The binder covers a largely hydrophobic face of a β-sheet in a bacterial cupin, together with the adjoining N-terminal segment, which carries both charges. The binder is a 68-residue minibinder that lays two helices across this surface. All structures and outcomes described here come from computation, and are plausible predictions that no measurement has verified.

Target sequence: MAKVEIKKVEKPWGYELIWAKSQKYAGKILHINKGQKLSLQHHKVKEETILVFRGKIEFIYENKNTKKLETVILSEGEAHHIEPLHKHRMIAIEDSDLFEVSTPELDDVVRFEDSYGRAPGN

Starting binder sequence: GLTRELAELMISIFQAEIANNEALKREAARRRRPGGPPTEEEREAARNIAMLRRMLRDFRDFARRVLQ

The two are predicted to dock like this:
Amino acid sequence: MAKVEIKKVEKPWGYELIWAKSQKYAGKILHINKGQKLSLQHHKVKEETILVFRGKIEFIYENKNTKKLETVILSEGEAHHIEPLHKHRMIAIEDSDLFEVSTPELDDVVRFEDSYGRAPGN
Amino acid sequence: GLTRELAELMISIFQAEIANNEALKREAARRRRPGGPPTEEEREAARNIAMLRRMLRDFRDFARRVLQ
């Protein structure tokens, strides 16, 4: 049985806490400081659901039919599913804590825009 | 929003991770020298169990409020 370590990962916008990891799934908490913007990104194979546990976010996502970016406000108790290859971005209106449950490909990130210089615009 | 299905999935994952750390703690305890103090592996698993149980309690309270 492989050792599972609960790991806090510091980010420019806050932190992630990886609290579950197996061959079939992963679980994270994302803490996002007020006003911070995560990357506009997609995943090649990772599928996930986010759930607002505390706070409020702008959730920007690619409409499957129009291919345009749309925005929805997610508050406490609200959730959004994210399929592979669909662009998405989160912006914290308040200090926010999110749960993320996903498939296990945690390094599967393709960034299109990043407020912190990690992924120059293509 | 949060559904009963998503809440049940989250709870099951918390429970699976608690069980995994309980097994890791037991395995580490079997390798401890007789009469020796708990190993770092045992202490780490115990800390993880405590954290996960707290998160699960908080999540259950949250789900109860949201799904009422």

Each design mutates the incumbent, the best binder up to that point, and is compared with it. Mutations always refer to binder positions.

## Design 1: E44→Q + D58→E

In the binder's second helix, E44 forms a salt bridge with target K3 but also lies near the like charge of target E5, while D58 grazes target F53. Computed binding goes up, and this design becomes the incumbent. Q44 only brushes target V4, and E58 remains marginal to target F53. Relief of repulsion may outweigh the lost salt bridge, although this comparison cannot separate the two mutations.

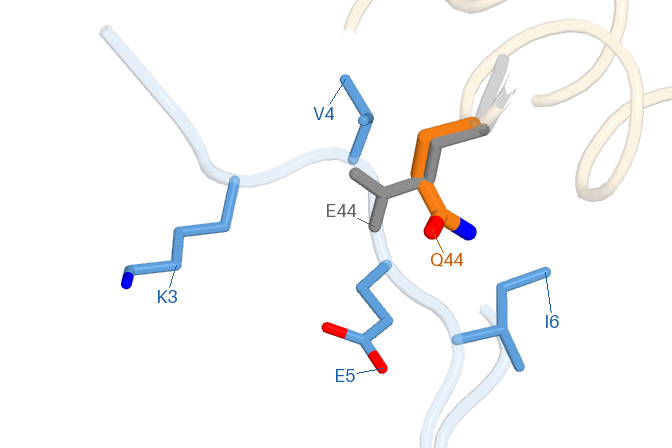
E44→Q beside target K3, V4, E5 and I6, with the old side chain in gray, the new one in orange and target residues in blue. Throughout, dashed lines are the polar contacts of just the one model drawn; a bond that most other predictions lack is treated as absent in the text.

## Design 2: E17→L + E58→Y

Binder E17, in the first helix, rests against target A20, and binder E58 lies at the edge of target F53. The design scores far below the incumbent, and the calculation finds no reliable placement for it. Either the loss of a polar group at 17 or the added bulk at 58 could be responsible.

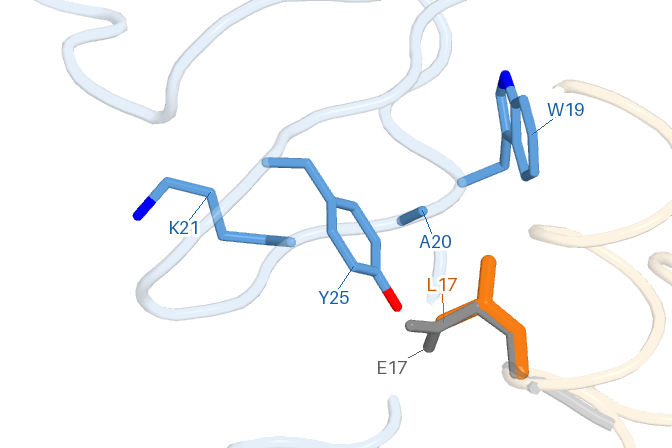
E17→L, overlaid on the earlier design's pose, near target W19, A20, K21 and Y25.

## Design 3: M51→F

Binder M51 projects from the second helix onto target I6. With phenylalanine the modelled interface improves, and the mutation is carried forward. F51 keeps the contact with target I6 and also reaches target L17. Elsewhere, binder L6 meets target T49, and binder M55 shifts from target W19 to F99. The broad, rigid ring probably fills this hydrophobic patch better than a flexible methionine.

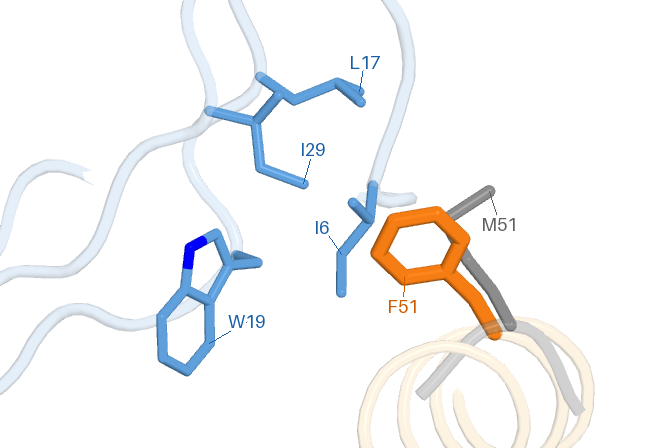
M51→F among target I6, L17, W19 and I29.

## Design 4: L52→A + F62→M

Both positions belong to the second helix, where L52 touches target I6 and W19, and F62 lies over target L51, F53, E76 and G77. The pair is strongly disfavored by the calculation, which yields no trustworthy complex. Alanine removes most of one hydrophobic side chain and methionine gives up a flat ring, so packing plausibly suffers at either site or both.

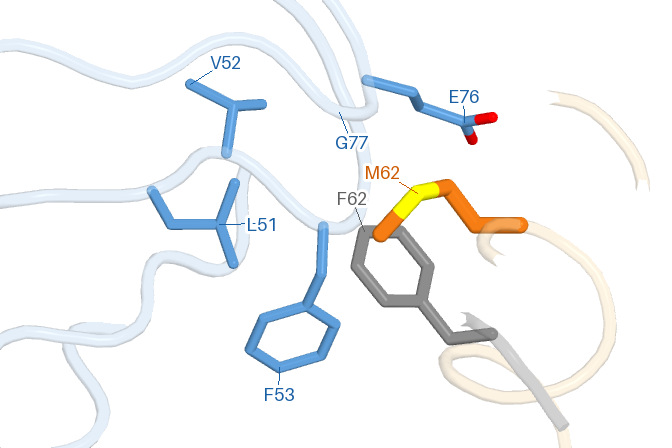
F62→M against target L51, V52, F53, E76 and G77.

## Design 5: E17→L + Q44→L

In the current incumbent, binder E17 forms a salt bridge with target K3, touches A20 and hydrogen-bonds to Y25. Binder Q44 lies against target V4 and E5 and hydrogen-bonds to the backbone of K3 and E5. Computed binding goes down sharply, leaving no well-defined arrangement of the chains. Leucine can make none of these polar interactions, a likely explanation that does not apportion the loss between the positions.

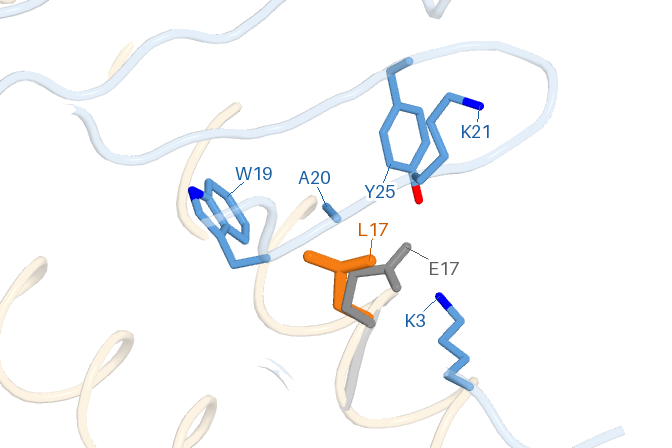
E17→L, overlaid on the earlier design's pose, with target K3, W19, A20, K21 and Y25.

## Design 6: N20→E

Binder N20, in the first helix, is only just within reach of target K3. The glutamate variant scores above the incumbent and replaces it. E20 lies along target K3 and forms a salt bridge with it. The gain probably reflects both the longer reach of glutamate and a charge complementary to the lysine.

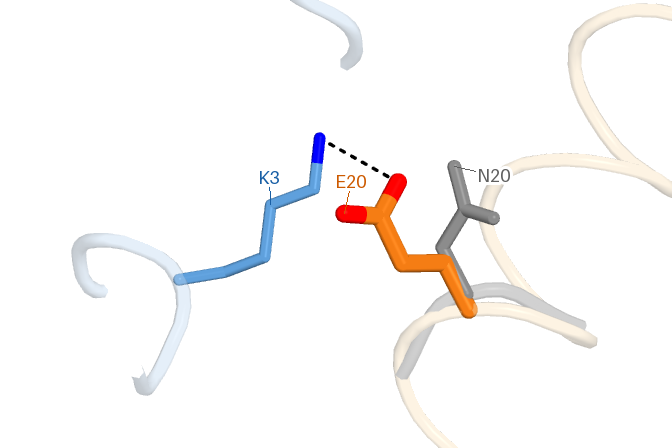
N20→E next to target K3.

## Design 7: F51→Q + F62→V

Binder F51 covers target I6 and L17, while binder F62 covers target L51, F53 and G77. The modelled interface deteriorates severely, and the binder cannot be placed with confidence. A polar amide and a short branched side chain are presumably poor substitutes for aromatic rings on these nonpolar patches, though their separate costs are unknown.

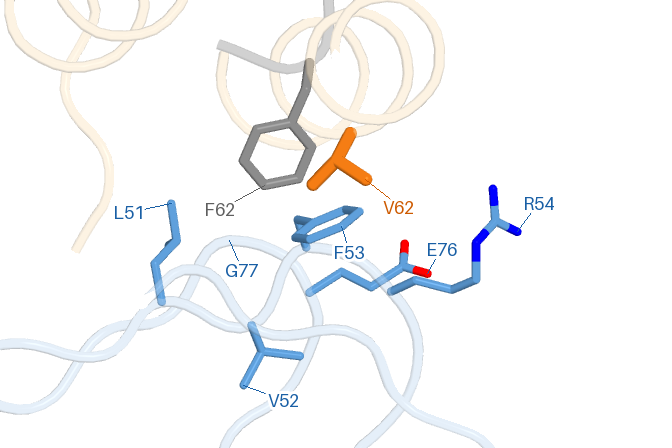
F62→V with target L51, F53, G77 and their neighbors.

## Design 8: L2→F

Binder L2, in the N-terminal loop, touches target L51 and makes a backbone-to-backbone hydrogen bond with target G77. Computed binding is essentially unchanged, so the incumbent stays. F2 still meets target L51 but lacks the hydrogen bond. Binder R65 gains a salt bridge with target E76, while binder L6 and M10 lose contact with target T49 and W19, respectively. These changes may roughly cancel.

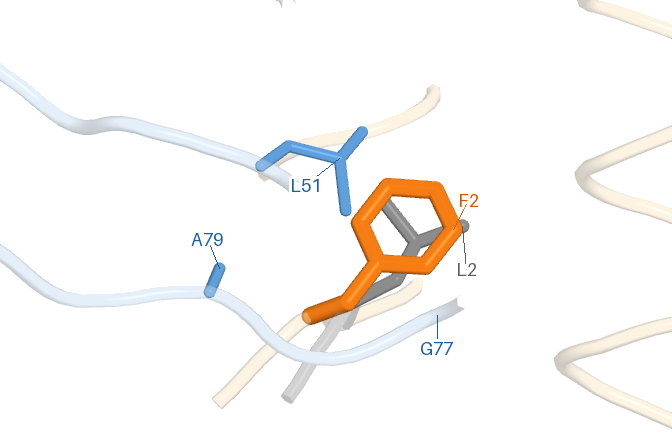
L2→F near target L51, G77 and A79.

## Design 9: N48→Y

In the second helix, N48 sits against target I6 and hydrogen-bonds to its backbone. Tyrosine is computed to be highly unfavorable, and no dependable binding geometry emerges. A small amide suits a close approach to the target's main chain, whereas a large ring probably neither fits there nor preserves the hydrogen bond.

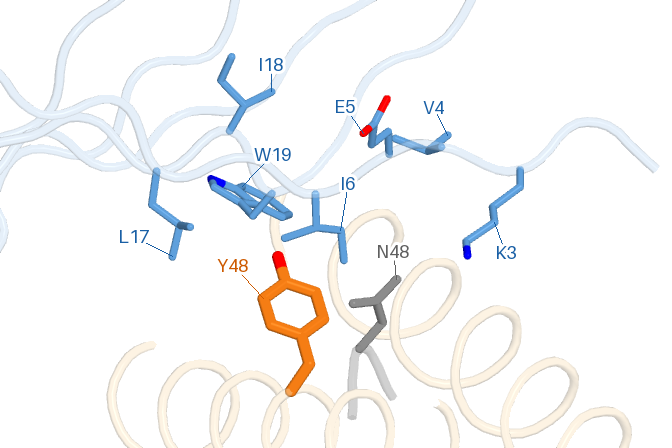
N48→Y beside target K3 to I6 and L17 to W19.

## Design 10: E58→D

This mutation restores the starting residue at a position that only skims target F53. The design scores level with the incumbent, which keeps E58. D58 is equally peripheral, and binder L6 loses its contact with target T49 at no evident cost. Indifference between the two acids suggests that the gain in design 1 comes mainly from E44→Q.

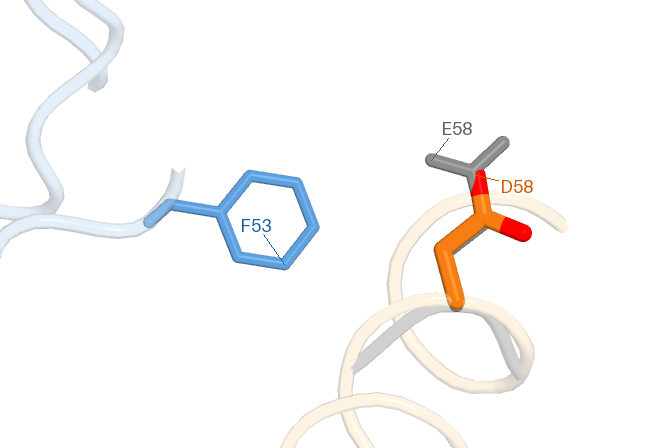
E58→D alongside target F53.

## Design 11: E41→M

Binder E41, early in the second helix, touches target A2. The calculation has no clear preference between the variants, and glutamate is retained. M41 makes the same contact, which suggests that this spot near the target's N-terminus does not depend on a negative charge.

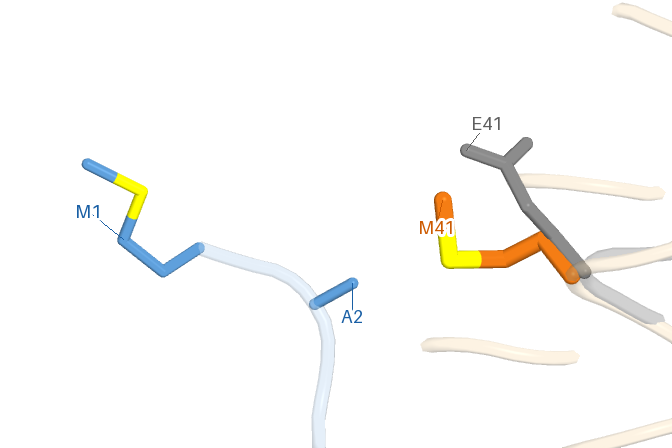
E41→M near target M1 and A2.

## Design 12: R47→Y

Binder R47 reaches from the second helix to form a salt bridge with target E5. The mutation is computed to be about neutral and is not adopted. Y47 lies against target E5 and I6 and hydrogen-bonds to the I6 backbone, while binder R65 pairs with target E76. The new interactions appear to compensate for the lost salt bridge without surpassing it.

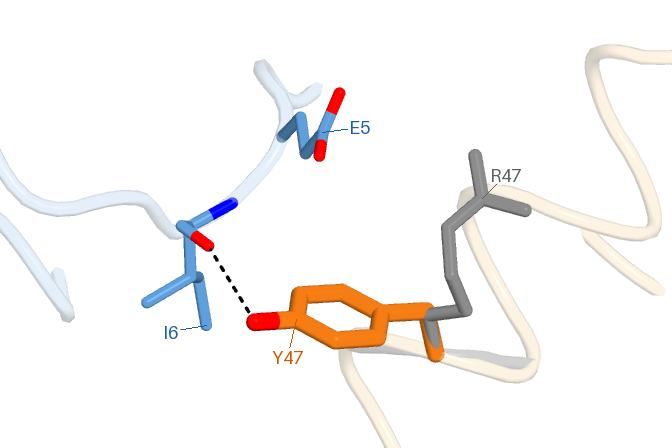
R47→Y beside target E5 and I6.

## Design 13: N48→Q + F62→I

Binder N48 touches target I6 and bonds to its backbone, and binder F62 rests on target L51, F53 and G77. Computed binding goes down steeply, with no convincing model of the complex. Both mutations preserve broad chemical character, so shape is the likely difficulty. Glutamine may carry its amide too far, or isoleucine may fail to cover the surface beneath the ring.

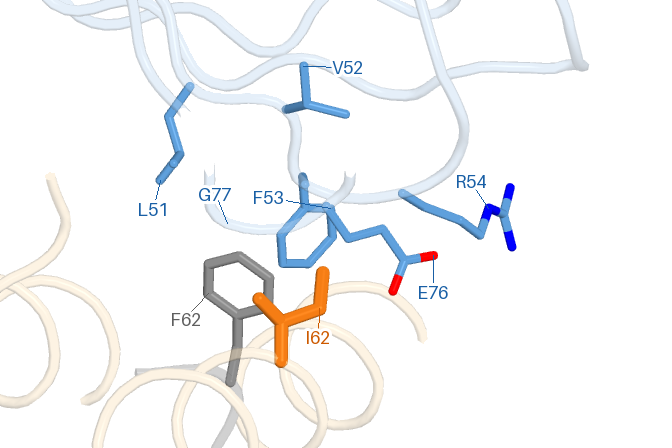
F62→I with target L51, F53, G77 and surrounding residues.

## Design 14: F14→V

From the first helix, F14 contacts two aromatic residues of the target, W19 and F99. The valine variant scores far below the incumbent, and its position on the target is uncertain. Valine is probably too short to complete this aromatic cluster, and its lower helix propensity may add to the cost.

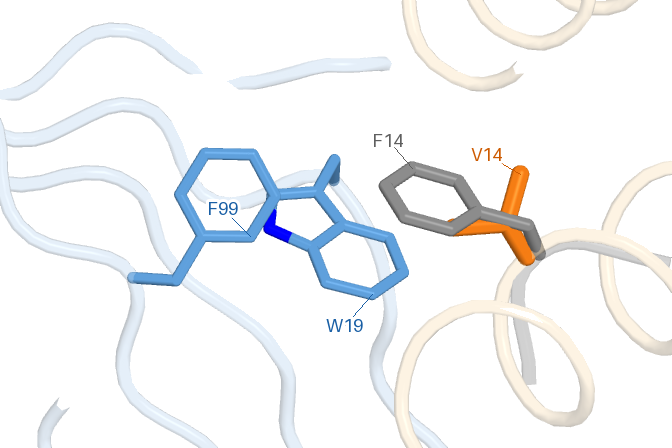
F14→V facing target W19 and F99.

## Design 15: I13→T

The neighboring binder residue, I13, lies against target W19 and Y25. The modelled interface deteriorates greatly. T13 still touches target W19 but no longer Y25, and binder L6, M10 and F59 lose their contacts with target T49, V101 and L51, respectively. A new salt bridge between binder R65 and target E76 does not make up the difference. The smaller, more polar side chain seems to loosen packing well beyond its own site.

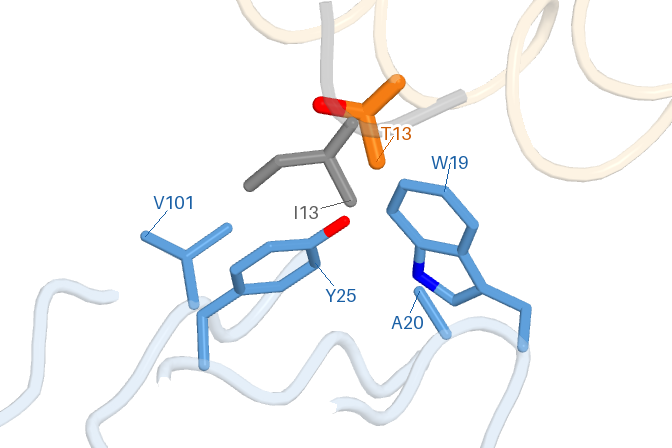
I13→T among target W19, A20, Y25 and V101.

## Design 16: I13→S + E20→N

Binder I13 contacts target W19 and Y25, and binder E20 is paired with target K3. The combination is heavily disfavored by the calculation and gives no credible bound structure. It reverses the gain of design 6 and puts a small polar residue at position 13, so both mutations probably contribute.

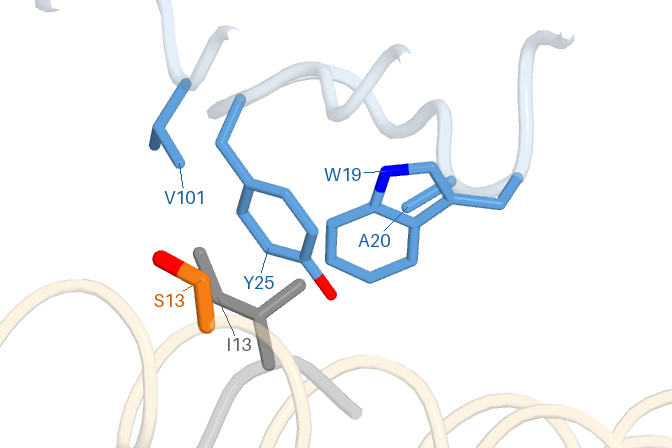
I13→S near target W19, A20, Y25 and V101.

## Design 17: I13→A

Here alanine alone replaces the isoleucine that meets target W19 and Y25. Computed binding goes down by a wide margin, and the binder has no well-determined position. Because alanine is nonpolar and favors helices, polarity alone is unlikely to explain the results at this site. What threonine, serine and alanine all lack is the hydrophobic bulk of isoleucine.

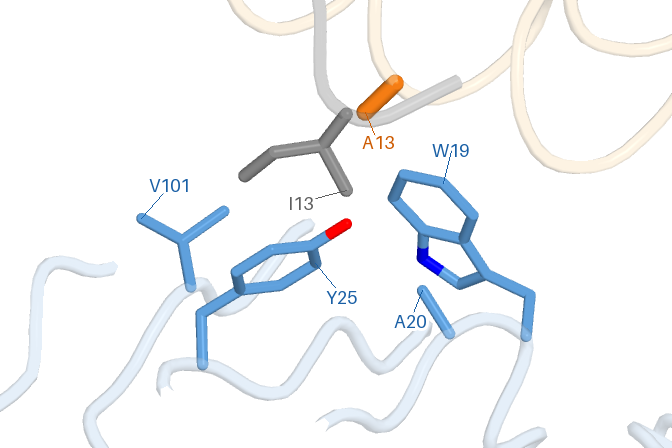
I13→A with target W19, A20, Y25 and V101.

## Design 18: N21→E

Binder N21, in the first helix, makes only glancing contact with target K3. Glutamate is computed to be very unfavorable. Yet E21 lies against target K3 and forms a salt bridge with it, and binder Q44 gains contact with target V4, so the contacts do not explain the result. One possibility is that another acid beside binder E17 and E20 crowds too much negative charge around a single lysine.

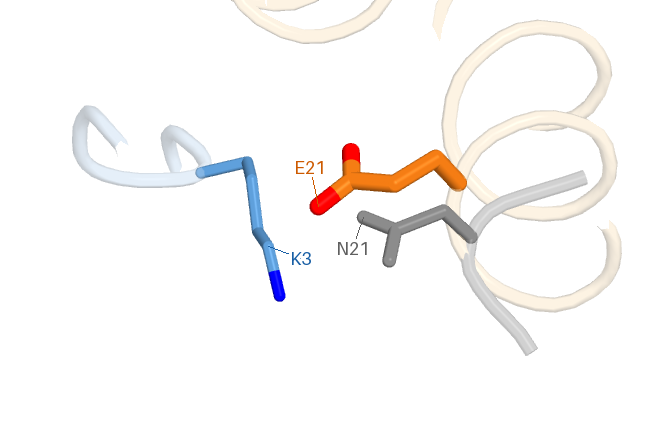
N21→E next to target K3.

## Design 19: E17→R

Binder E17 forms a salt bridge with target K3 and rests on target A20. The arginine variant scores far below the incumbent and cannot be reliably positioned. Charge reversal probably turns attraction to the lysine into repulsion. Both designs containing E17→L also fare poorly, consistent with a preference for an acid here, although each carries a second mutation.

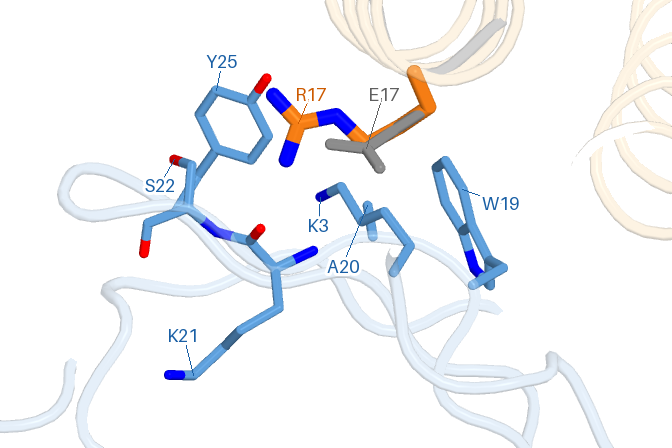
E17→R, overlaid on the earlier design's pose, near target K3, W19 to S22 and Y25.

## The resulting binder

The best design overall is design 6, which carries N20→E + E44→Q + M51→F + D58→E. It scores far above the starting binder, and its interface is predicted with confidence.

Final binder sequence: GLTRELAELMISIFQAEIAENEALKREAARRRRPGGPPTEEERQAARNIAFLRRMLREFRDFARRVLQ

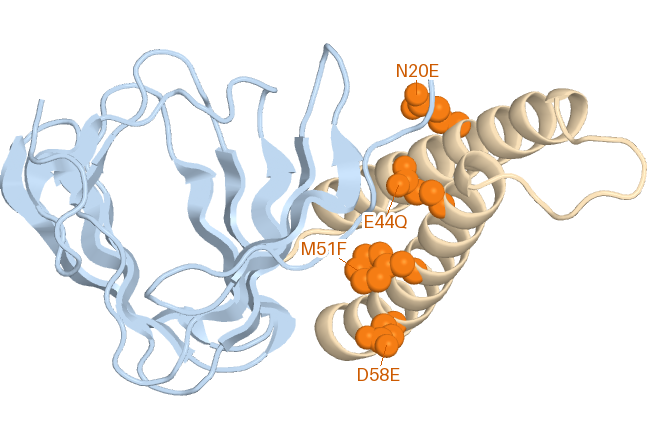
The whole final complex, with the target in pale blue, the binder in pale orange and side chains that differ from the start as orange spheres.

The predictions favor large hydrophobic side chains over the target's sheet. Single mutations support isoleucine at binder position 13 against target W19 and Y25, phenylalanine at 14 against target W19 and F99, and phenylalanine at 51 against target I6 and L17. Binder L52 and F62 probably belong to the same core, although they are changed only alongside other residues. Binder M10, M55 and F59 also line this surface in the model but are untested.

Along the target's N-terminal segment, the predictions favor precisely placed polar groups: glutamates at binder positions 17 and 20 for target K3, a compact asparagine at 48 for the backbone of target I6, and probably a neutral glutamine at 44 near target E5. Binder positions 2, 41 and 47 tolerate the substitutions tried, and 58 accepts either acid. The changes to avoid, according to the calculation, are smaller side chains in the hydrophobic core, a bulky ring at 48, a positive charge at 17 and a further acid at 21, even though the last makes a salt bridge of its own.